The binder covers a patch of strands and loops on a bacterial ChrR-like cupin domain-containing protein, where exposed nonpolar side chains lie among charged and polar ones.

Target sequence: MQRVLILKELFDIAAHQDELSWEPFHPGVDIYRLYKDSESGAAAALLRYKPGASVPMHVHTGFEHIFVLSGSQTDENGEHQTGTLVINSPDTHHSVMSQAGCIVLAIWEKPVLLCQES

Starting minibinder, 68 residues: NKQRERDADNRNSILGIQIVLKPAKQFIKEYEQGEYKSPDTGYLKLNYKIAKEYYAKQQKKLAKAKAQ

Predicted complex (target, then binder):
């Protein structure tokens, strides 16, 4: 049975980040998982990029919503500051980096296909 | 070269489909060879199933695009 999940003070997440149980996701990037649907692969998580971290080219198999909660994140469309919502349509691809580090809310309709090699 | 760039951006063109097939194929390969060592191993199983479905779907699109 699914429970209600409530995350308070997301706009202050940087001040409270150490209260969360982060797991490694990709070199220099941590994940705090919120949910994952076992059929569709729909998921939500917080992602934390340490300064200079990058995620190599990957493919969106469904919509991806990225809301920048702290810091900034750069892709081929520019640098996205705190308070920006980026929506990546299905069948798009990009790479991402964060010079100063960032924390984002990621919501995936379907999994992102990310390879370990660039 | 301008046509190639437009085709790369068009997700229904031959080139656009080939661009997304490459990382999908690579992810499938890495999973099957046991090389993908992400801490979300349970999610990787589901992602693998979905990646195979996605790859098959894109291969069908590619065949259709090439038949035009």
């Amino acid at each position: 049975m699914q429970r209600v999940l409530i995350l308070k003070e997301l706009f202050d997440i940087a001040a409270h980040q150490d209260e969360l149980s982060w797991e490694p996701f990709h070199p220099g990037v941590d994940i705090y998982r919120l949910y994952k649907d076992s059929e569709s692969g729909a998921a939500a998580a917080l992602l934390r990029y340490k300064p200079g971290a990058s995620v190599p080219m990957h493919v969106h198999t469904g919509f991806e919503h990225i809301f920048v909660l702290s810091g900034s994140q750069t892709d081929e469309n520019g640098e996205h500051q705190t308070g920006t919502l980026v929506i990546n349509s299905p069948d798009t691809h990009h790479s991402v980096m964060s010079q100063a580090g960032c924390i984002v809310l990621a919501i995936w309709e379907k999994p992102v296909l990310l390879c370990q090699e660039s | 070269n301008k046509q190639r760039e437009r085709d790369a951006d068009n997700r229904n063109s031959i080139l656009g489909i080939q661009i997304v097939l490459k990382p999908a194929k690579q992810f499938i390969k890495e999973y099957e060879q046991g090389e993908y060592k992400s801490p979300d191993t349970g999610y990787l199983k589901l992602n693998y199933k979905i990646a195979k479905e996605y790859y098959a779907k894109q291969q069908k699109k590619l065949a259709k695009a090439k038949a035009q």

The binder meets this surface mainly through helices 2 and 3 and the loop between them. All structures and changes in binding described here are computed, with none measured at the bench.

Each mutant is made from the parent, the best design so far, and its substitutions carry forward only if it replaces that parent. Target residues are always marked as such; all others belong to the binder.

## Mutant 1

Q: In what direction, if any, would Glu30Ile move predicted binding?

A: No direction; it stays put. On helix 2, Glu30 only grazes target Gln116, while isoleucine rests against it. The closer fit brings no evident benefit, and the parent stands.

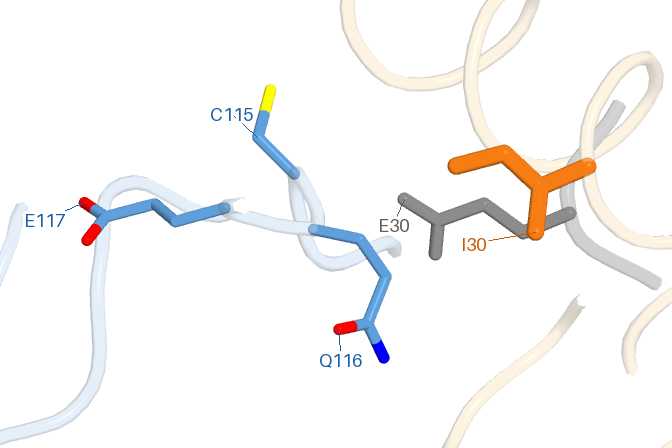
Glu30Ile, with the old side chain gray, the new one orange, and target Cys115, Gln116 and Glu117 blue. Here and below, any dashes link polar atoms that lie close in one sampled model; the discussion ignores those that don't recur across predictions.

## Mutant 2

Q: Is Ile19Val with Glu30Arg and Gln58His an upgrade?

A: No, more of a predicted sidegrade. Valine preserves the helix 2 contact with target His93, and histidine preserves the helix 3 hydrogen bond to target Asp91. Arg30 adds hydrogen bonds to the backbone of target Gln116 and Ser118, but Lys61 loses its salt bridge to target Asp91, so gains and losses may cancel.

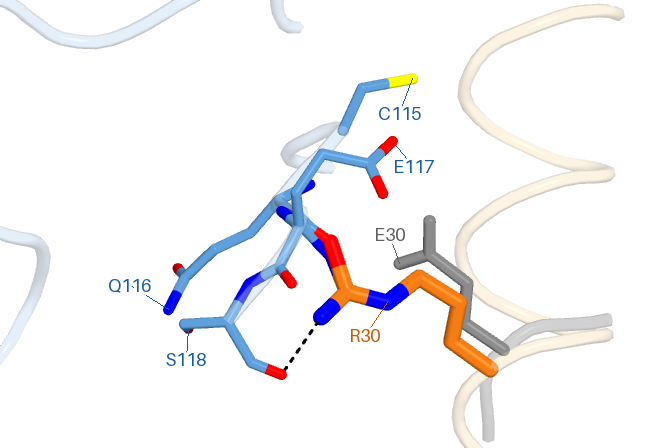
Glu30Arg beside target Cys115, Gln116, Glu117 and Ser118.

## Mutant 3

Q: Is Asp40Gln with Tyr43Glu and Ile50Arg deleterious to binding?

A: Yes, it is predicted to be deleterious. In the parent, loop residue Asp40 pairs with target Arg33; on helix 3, Tyr43 lies against target Arg33 and Lys36, and Ile50 against target Pro111. The mutant cannot be placed reliably. Losing the salt bridge or putting charges at packing positions could each be responsible.

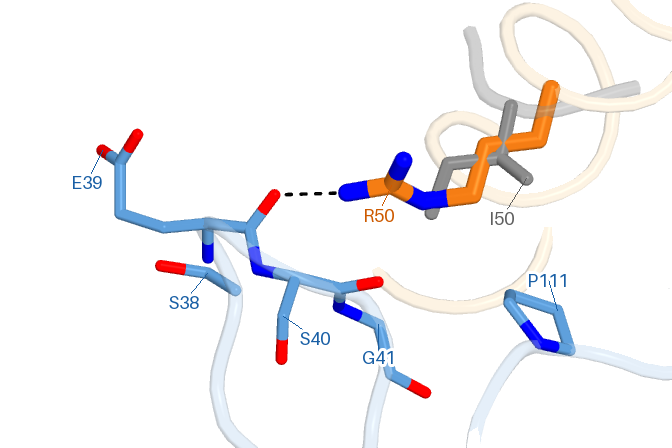
Ile50Arg near target Ser38, Glu39 and Pro111.

## Mutant 4

Q: Which way, if at all, would Val20Glu move binding?

A: Downward, by prediction. Val20 on helix 2 nestles against target Val59 and Asp91. No dependable arrangement emerges for the mutant, but glutamate would plausibly suit neither the nonpolar neighbour nor the acidic one.

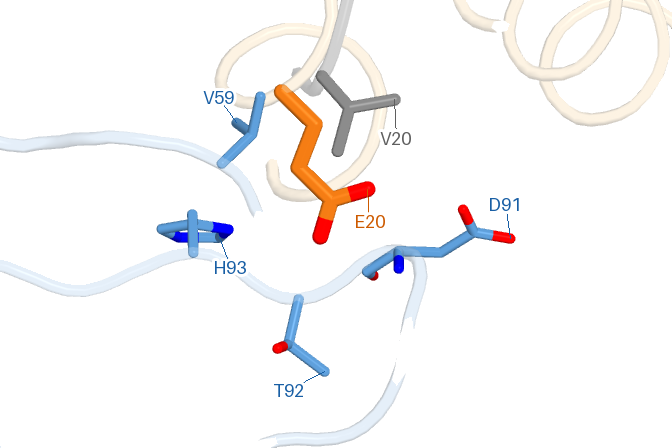
Val20Glu with target Val59, Asp91, Thr92 and His93.

## Mutant 5

Q: Is Asp40Glu with Tyr43Trp an upgrade?

A: No, a predicted downgrade. Charge and aromatic character are conserved, yet the binder's position becomes uncertain. Both side chains grow, so either may fit poorly in the space by target Arg33 and Lys36.

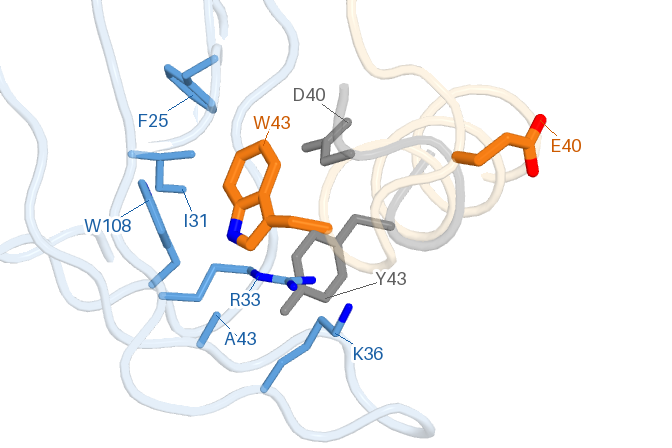
Tyr43Trp and Asp40Glu near target Arg33, Lys36 and Trp108.

## Mutant 6

Q: Is Ile19Lys with Asn47Val and Gln58Val deleterious?

A: Yes, modelled binding suffers. The valines on helix 3 cannot reproduce the side-chain hydrogen bonds from Asn47 to target Lys36 and from Gln58 to target Asp91. Lysine also brings a charge to where Ile19 meets target His93. With no trustworthy complex, these explanations remain inferences.

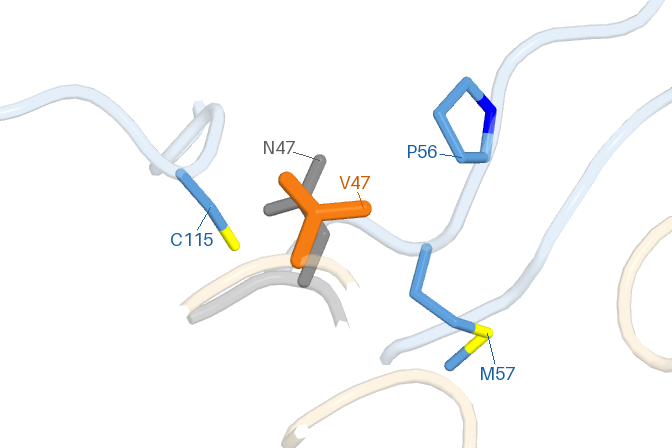
Asn47Val, with the old binder laid onto the new pose, near target Pro56, Met57 and Cys115.

## Mutant 7

Q: In what direction, if any, would Asp40Arg move predicted binding?

A: Downward. The acid that pairs with target Arg33 becomes a positive side chain, and the binder finds no well-defined position. Attraction probably turns into repulsion, especially with target Lys36 also in the area.

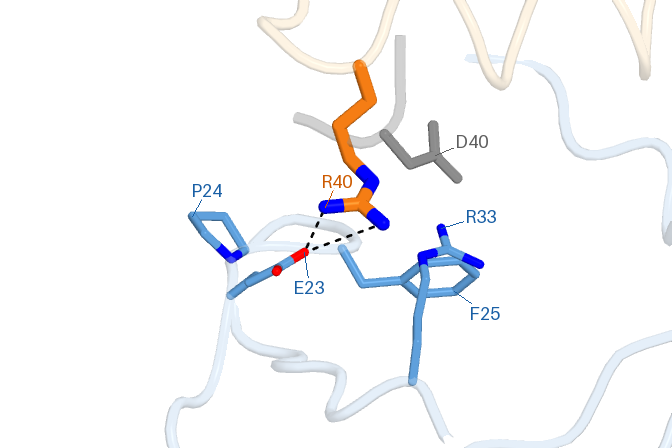
Asp40Arg beside target Pro24, Phe25 and Arg33.

## Mutant 8

Q: Is Ile19Leu with Tyr54Arg an upgrade?

A: No, it is computed to be a downgrade. Tyr54 on helix 3 covers target Val59 and Thr61 and hydrogen-bonds to target Asp91. Trading its ring for a flexible, charged chain seems more disruptive than placing leucine by target His93, but the mutant's placement is unreliable and neither substitution is tested alone.

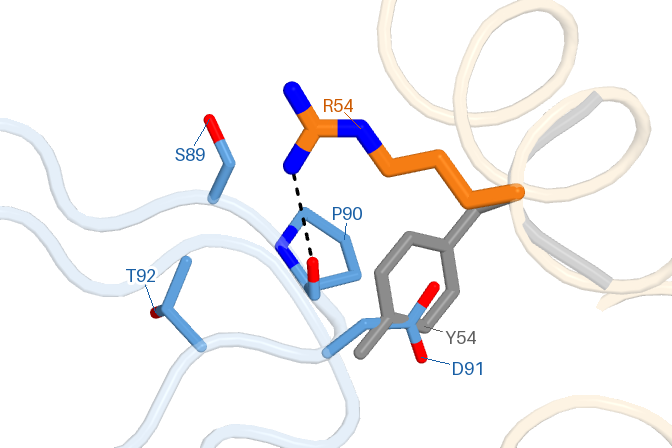
Tyr54Arg, with the old binder overlaid on the new pose, near target Pro90, Asp91 and Thr92.

## Mutant 9

Q: Is Arg11Pro with Pro23Glu and Asn47Gln deleterious?

A: No; it is predicted to be advantageous, and becomes the parent. Loop residue Pro11 stays against target Asp91, without arginine's hydrogen bond to the backbone of target Pro90. Glu23 retains contact with target Met57 and Val59 and also reaches target Cys115. Gln47 remains on target Pro111 but gives up the hydrogen bond to target Lys36.

Elsewhere, Asp40 switches from target Arg33 to target Lys36, Phe27 meets target Leu113, and the Ala8 backbone hydrogen-bonds to target His93. Removing a proline may steady helix 2, though the credit cannot be divided.

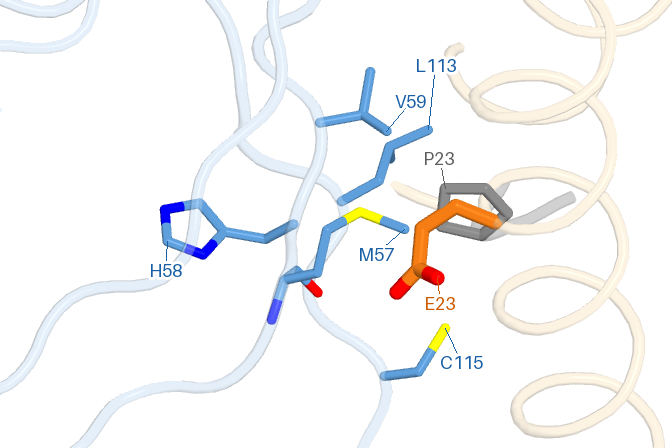
Pro23Glu with target Met57, Val59, Leu113 and Cys115.

## Mutant 10

Q: Which way, if at all, would Tyr54Phe move binding?

A: Upward, by a large predicted margin, making this the new parent. The ring still sits on target Val59, Thr61 and Asp91, but the hydroxyl and its hydrogen bond to that aspartate are gone. Pro11 now reaches target Thr92, Val20 reaches target His93, and Tyr36 hydrogen-bonds to the backbone of target Leu114. Perhaps stripping water from the hydroxyl costs more than its bond repays, or the smaller side chain lets the binder settle better.

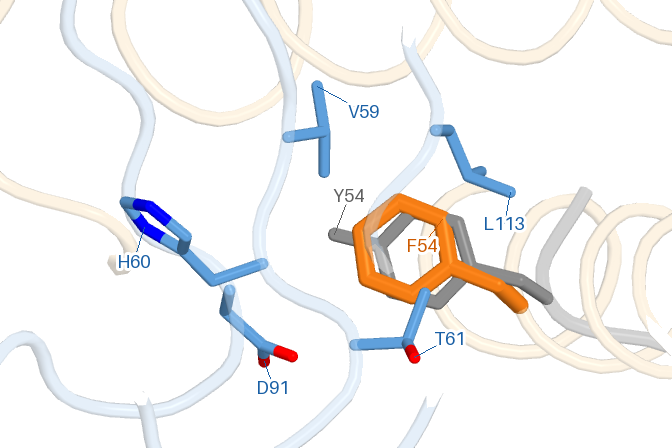
Tyr54Phe among target Val59, Thr61, Asp91 and Leu113.

## Mutant 11

Q: Is Glu35Asp an upgrade?

A: No, the prediction is a sidegrade. Either acid at this loop position only brushes target Gln116, so shortening it presumably has little to disturb.

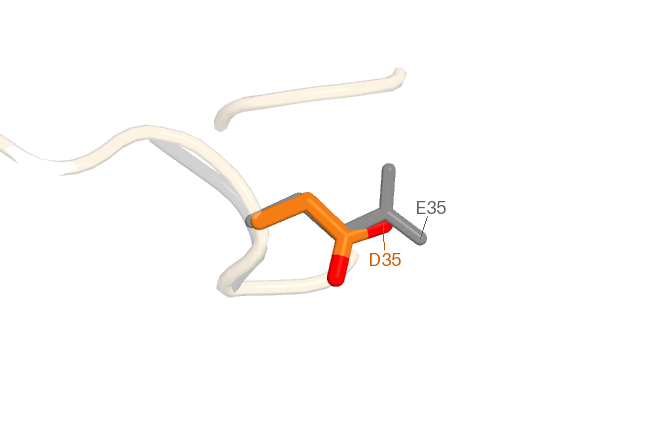
Glu35Asp, with no target residue close enough to draw.

## Mutant 12

Q: Is Ala63Lys deleterious to binding?

A: No, it is expected to be neutral. This helix 3 position makes no lasting contact with the target before or after. Pro11 slips away from target Thr92 at no apparent cost.

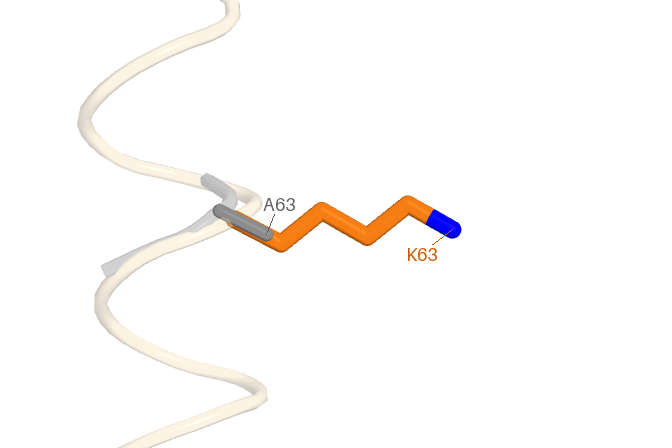
Ala63Lys, with no target residue near enough to show.

## Mutant 13

Q: In what direction, if any, would Asp40Glu, Gln47Ala and Gln58Ser together move predicted binding?

A: Steeply downward. In the parent, Asp40 pairs with target Lys36, Gln47 lies on target Pro111 and hydrogen-bonds to the backbone of target Val112, and Gln58 hydrogen-bonds to target Asp91. The mutant yields no credible complex. Alanine and serine may fall short of their partners, while glutamate may misalign the salt bridge.

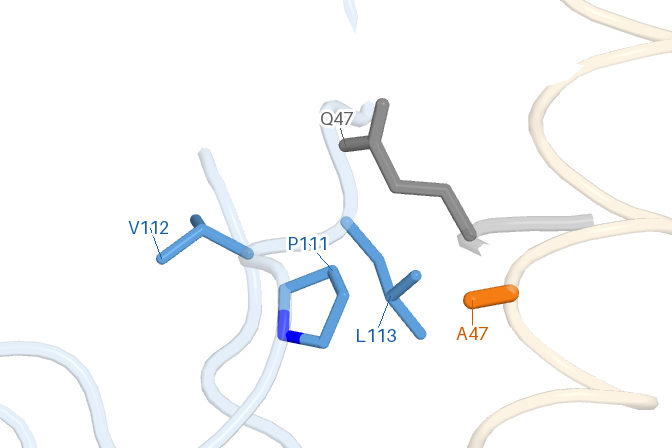
Gln47Ala beside target Pro111, Val112 and Leu113.

## Mutant 14

Q: Is Lys37Tyr an upgrade?

A: No, a modelled sidegrade. This loop residue hydrogen-bonds to target Gln116 through its own backbone, which probably explains why a very different side chain serves equally well. Phe27 loses touch with target Leu114 without evident penalty.

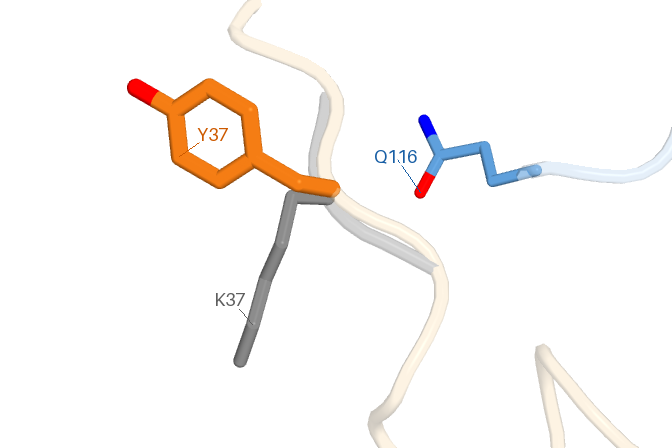
Lys37Tyr next to target Gln116.

## Mutant 15

Q: Is Val20Lys deleterious to binding?

A: Yes, severely so in the prediction. Val20 fits against target Val59 and His93, and with lysine the binder has no convincing placement. Since glutamate also does harm here, the site appears to need a compact nonpolar group and to reject either charge.

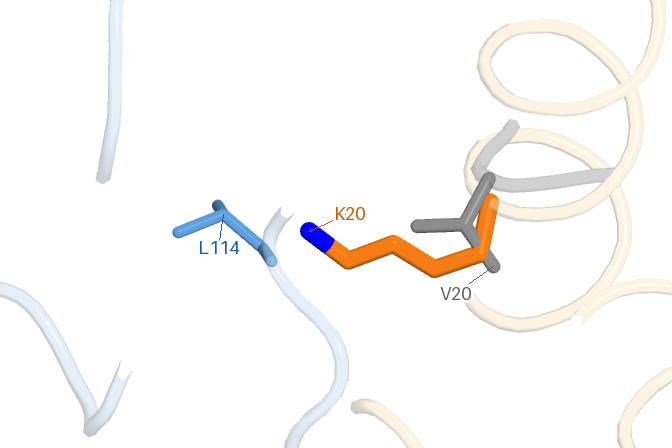
Val20Lys, with the old binder laid onto the new pose, near target Leu114.

## Mutant 16

Q: Which way, if at all, would Glu23Phe with Phe27Glu move binding?

A: Far downward, as computed. On helix 2, Phe23 touches target Met57, Val59 and Cys115 just as glutamate does. Glu27 stays by target Leu113 and exchanges packing on target Leu114 for a hydrogen bond to its backbone. A charge beside these leucines may be costly, though Phe23's bulk could contribute. Val20 also parts from target His93, and Glu30 from target Cys115.

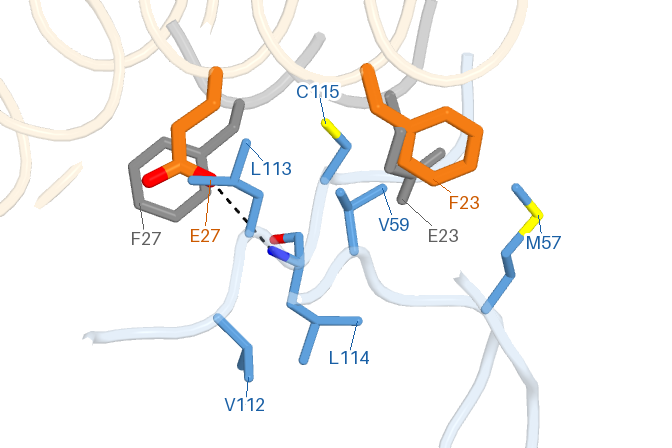
Glu23Phe and Phe27Glu with target Met57, Val59, Leu113, Leu114 and Cys115.

## Mutant 17

Q: Is Asp9Glu with Pro11Val and Ile19Phe an upgrade?

A: No, a major predicted downgrade. Phe19 keeps target His93 and adds target Met57, but position 9 loses its faint contact with target His93, and position 11 leaves target Asp91 and Thr92. The Ala8 backbone hydrogen bond disappears too. The larger ring or the loss of proline's rigidity may dislodge this end of the binder.

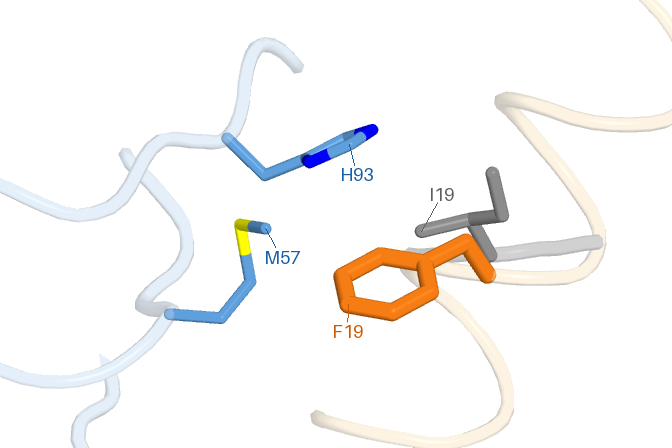
Ile19Phe beside target Met57 and His93.

## Mutant 18

Q: Is Asn1Gln deleterious to binding?

A: No, it is neutral by prediction. Neither amide, at the very start of the chain, engages the target consistently.

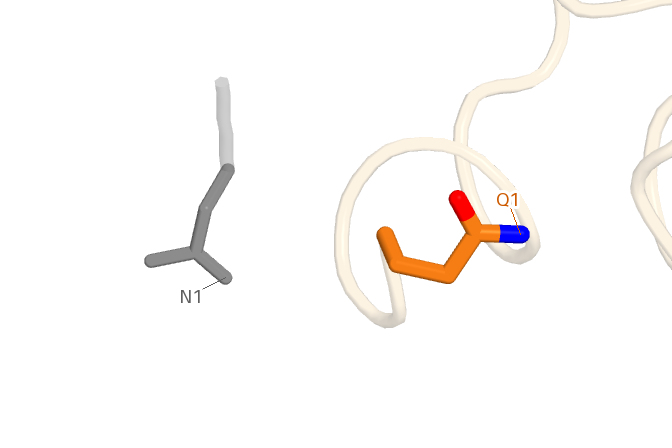
Asn1Gln, with the old binder overlaid on the new pose and no target residue close enough to draw.

## Mutant 19

Q: In what direction, if any, would Asp9Gln with Glu30Gln move predicted binding?

A: Upward, and both substitutions are kept. On helix 1, Asp9 only skims target His93, whereas Gln9 rests on target Glu76. Gln30 retains contact with target Cys115 and the hydrogen bond to the backbone of target Gln116, and now lies against that glutamine in place of target Glu117. Each substitution removes a negative charge near a target acid, so either or both may ease repulsion.

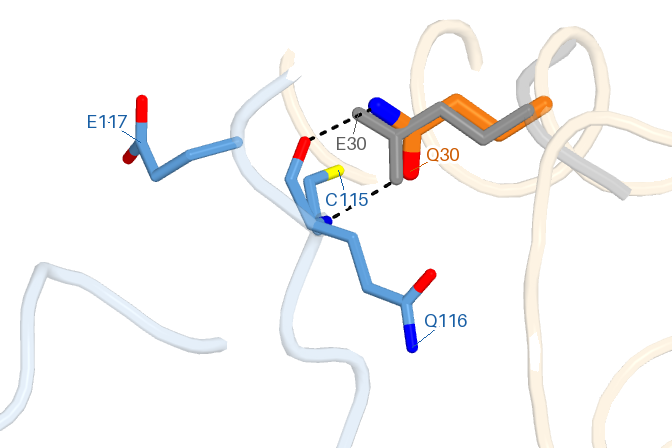
Glu30Gln beside target Cys115, Gln116 and Glu117.

## What the target wants

Mutant 19 is the best design overall, with a confidently modelled interface and far better predicted binding than the start. It carries Asp9Gln, Arg11Pro, Pro23Glu, Glu30Gln, Asn47Gln and Tyr54Phe.

Final sequence: NKQRERDAQNPNSILGIQIVLKEAKQFIKQYEQGEYKSPDTGYLKLQYKIAKEFYAKQQKKLAKAKAQ

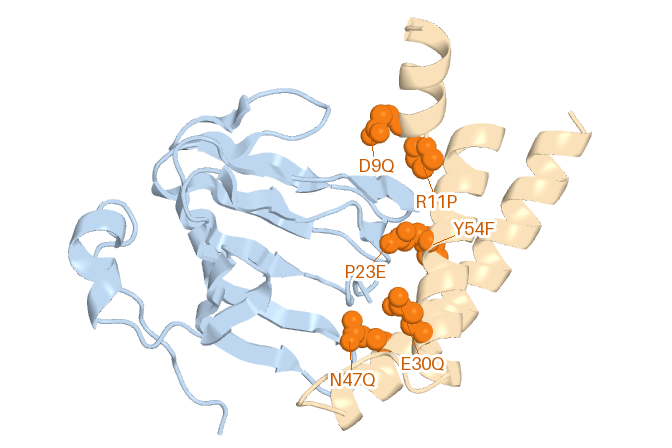
The final complex, with the target pale blue, the binder pale orange, and side chains that differ from the start as orange spheres.

The predictions favor a nonpolar centre: compact Val20 and aromatic Phe54 on target Val59, an aliphatic residue at 19 on target His93, Phe27 and Ala51 on target Leu113, and Tyr43 and Ile50 on target Pro111. The evidence is clearest for valine at 20 and for phenylalanine over tyrosine at 54, where single substitutions isolate the effects.

Around that centre, they favor polar groups matched to their neighbours. Asp40 pairs with target Lys36, while Lys57, Gln58 and Lys61 engage target Asp91. Gln47, Tyr36 and Gln30 hydrogen-bond along the backbone of target Val112, Leu114 and Gln116, respectively. Pro11, Glu23 and the glutamines at 9, 30 and 47 are favored in combination, with their individual shares unknown.

The predictions argue against either charge at 20 and a positive one at 40. Combined substitutions also suggest avoiding charges at 27, 43, 50 and 54, extra bulk at 19 and 43, and small side chains at 47 and 58. The substitutions tried at 1, 35, 37 and 63 make little difference.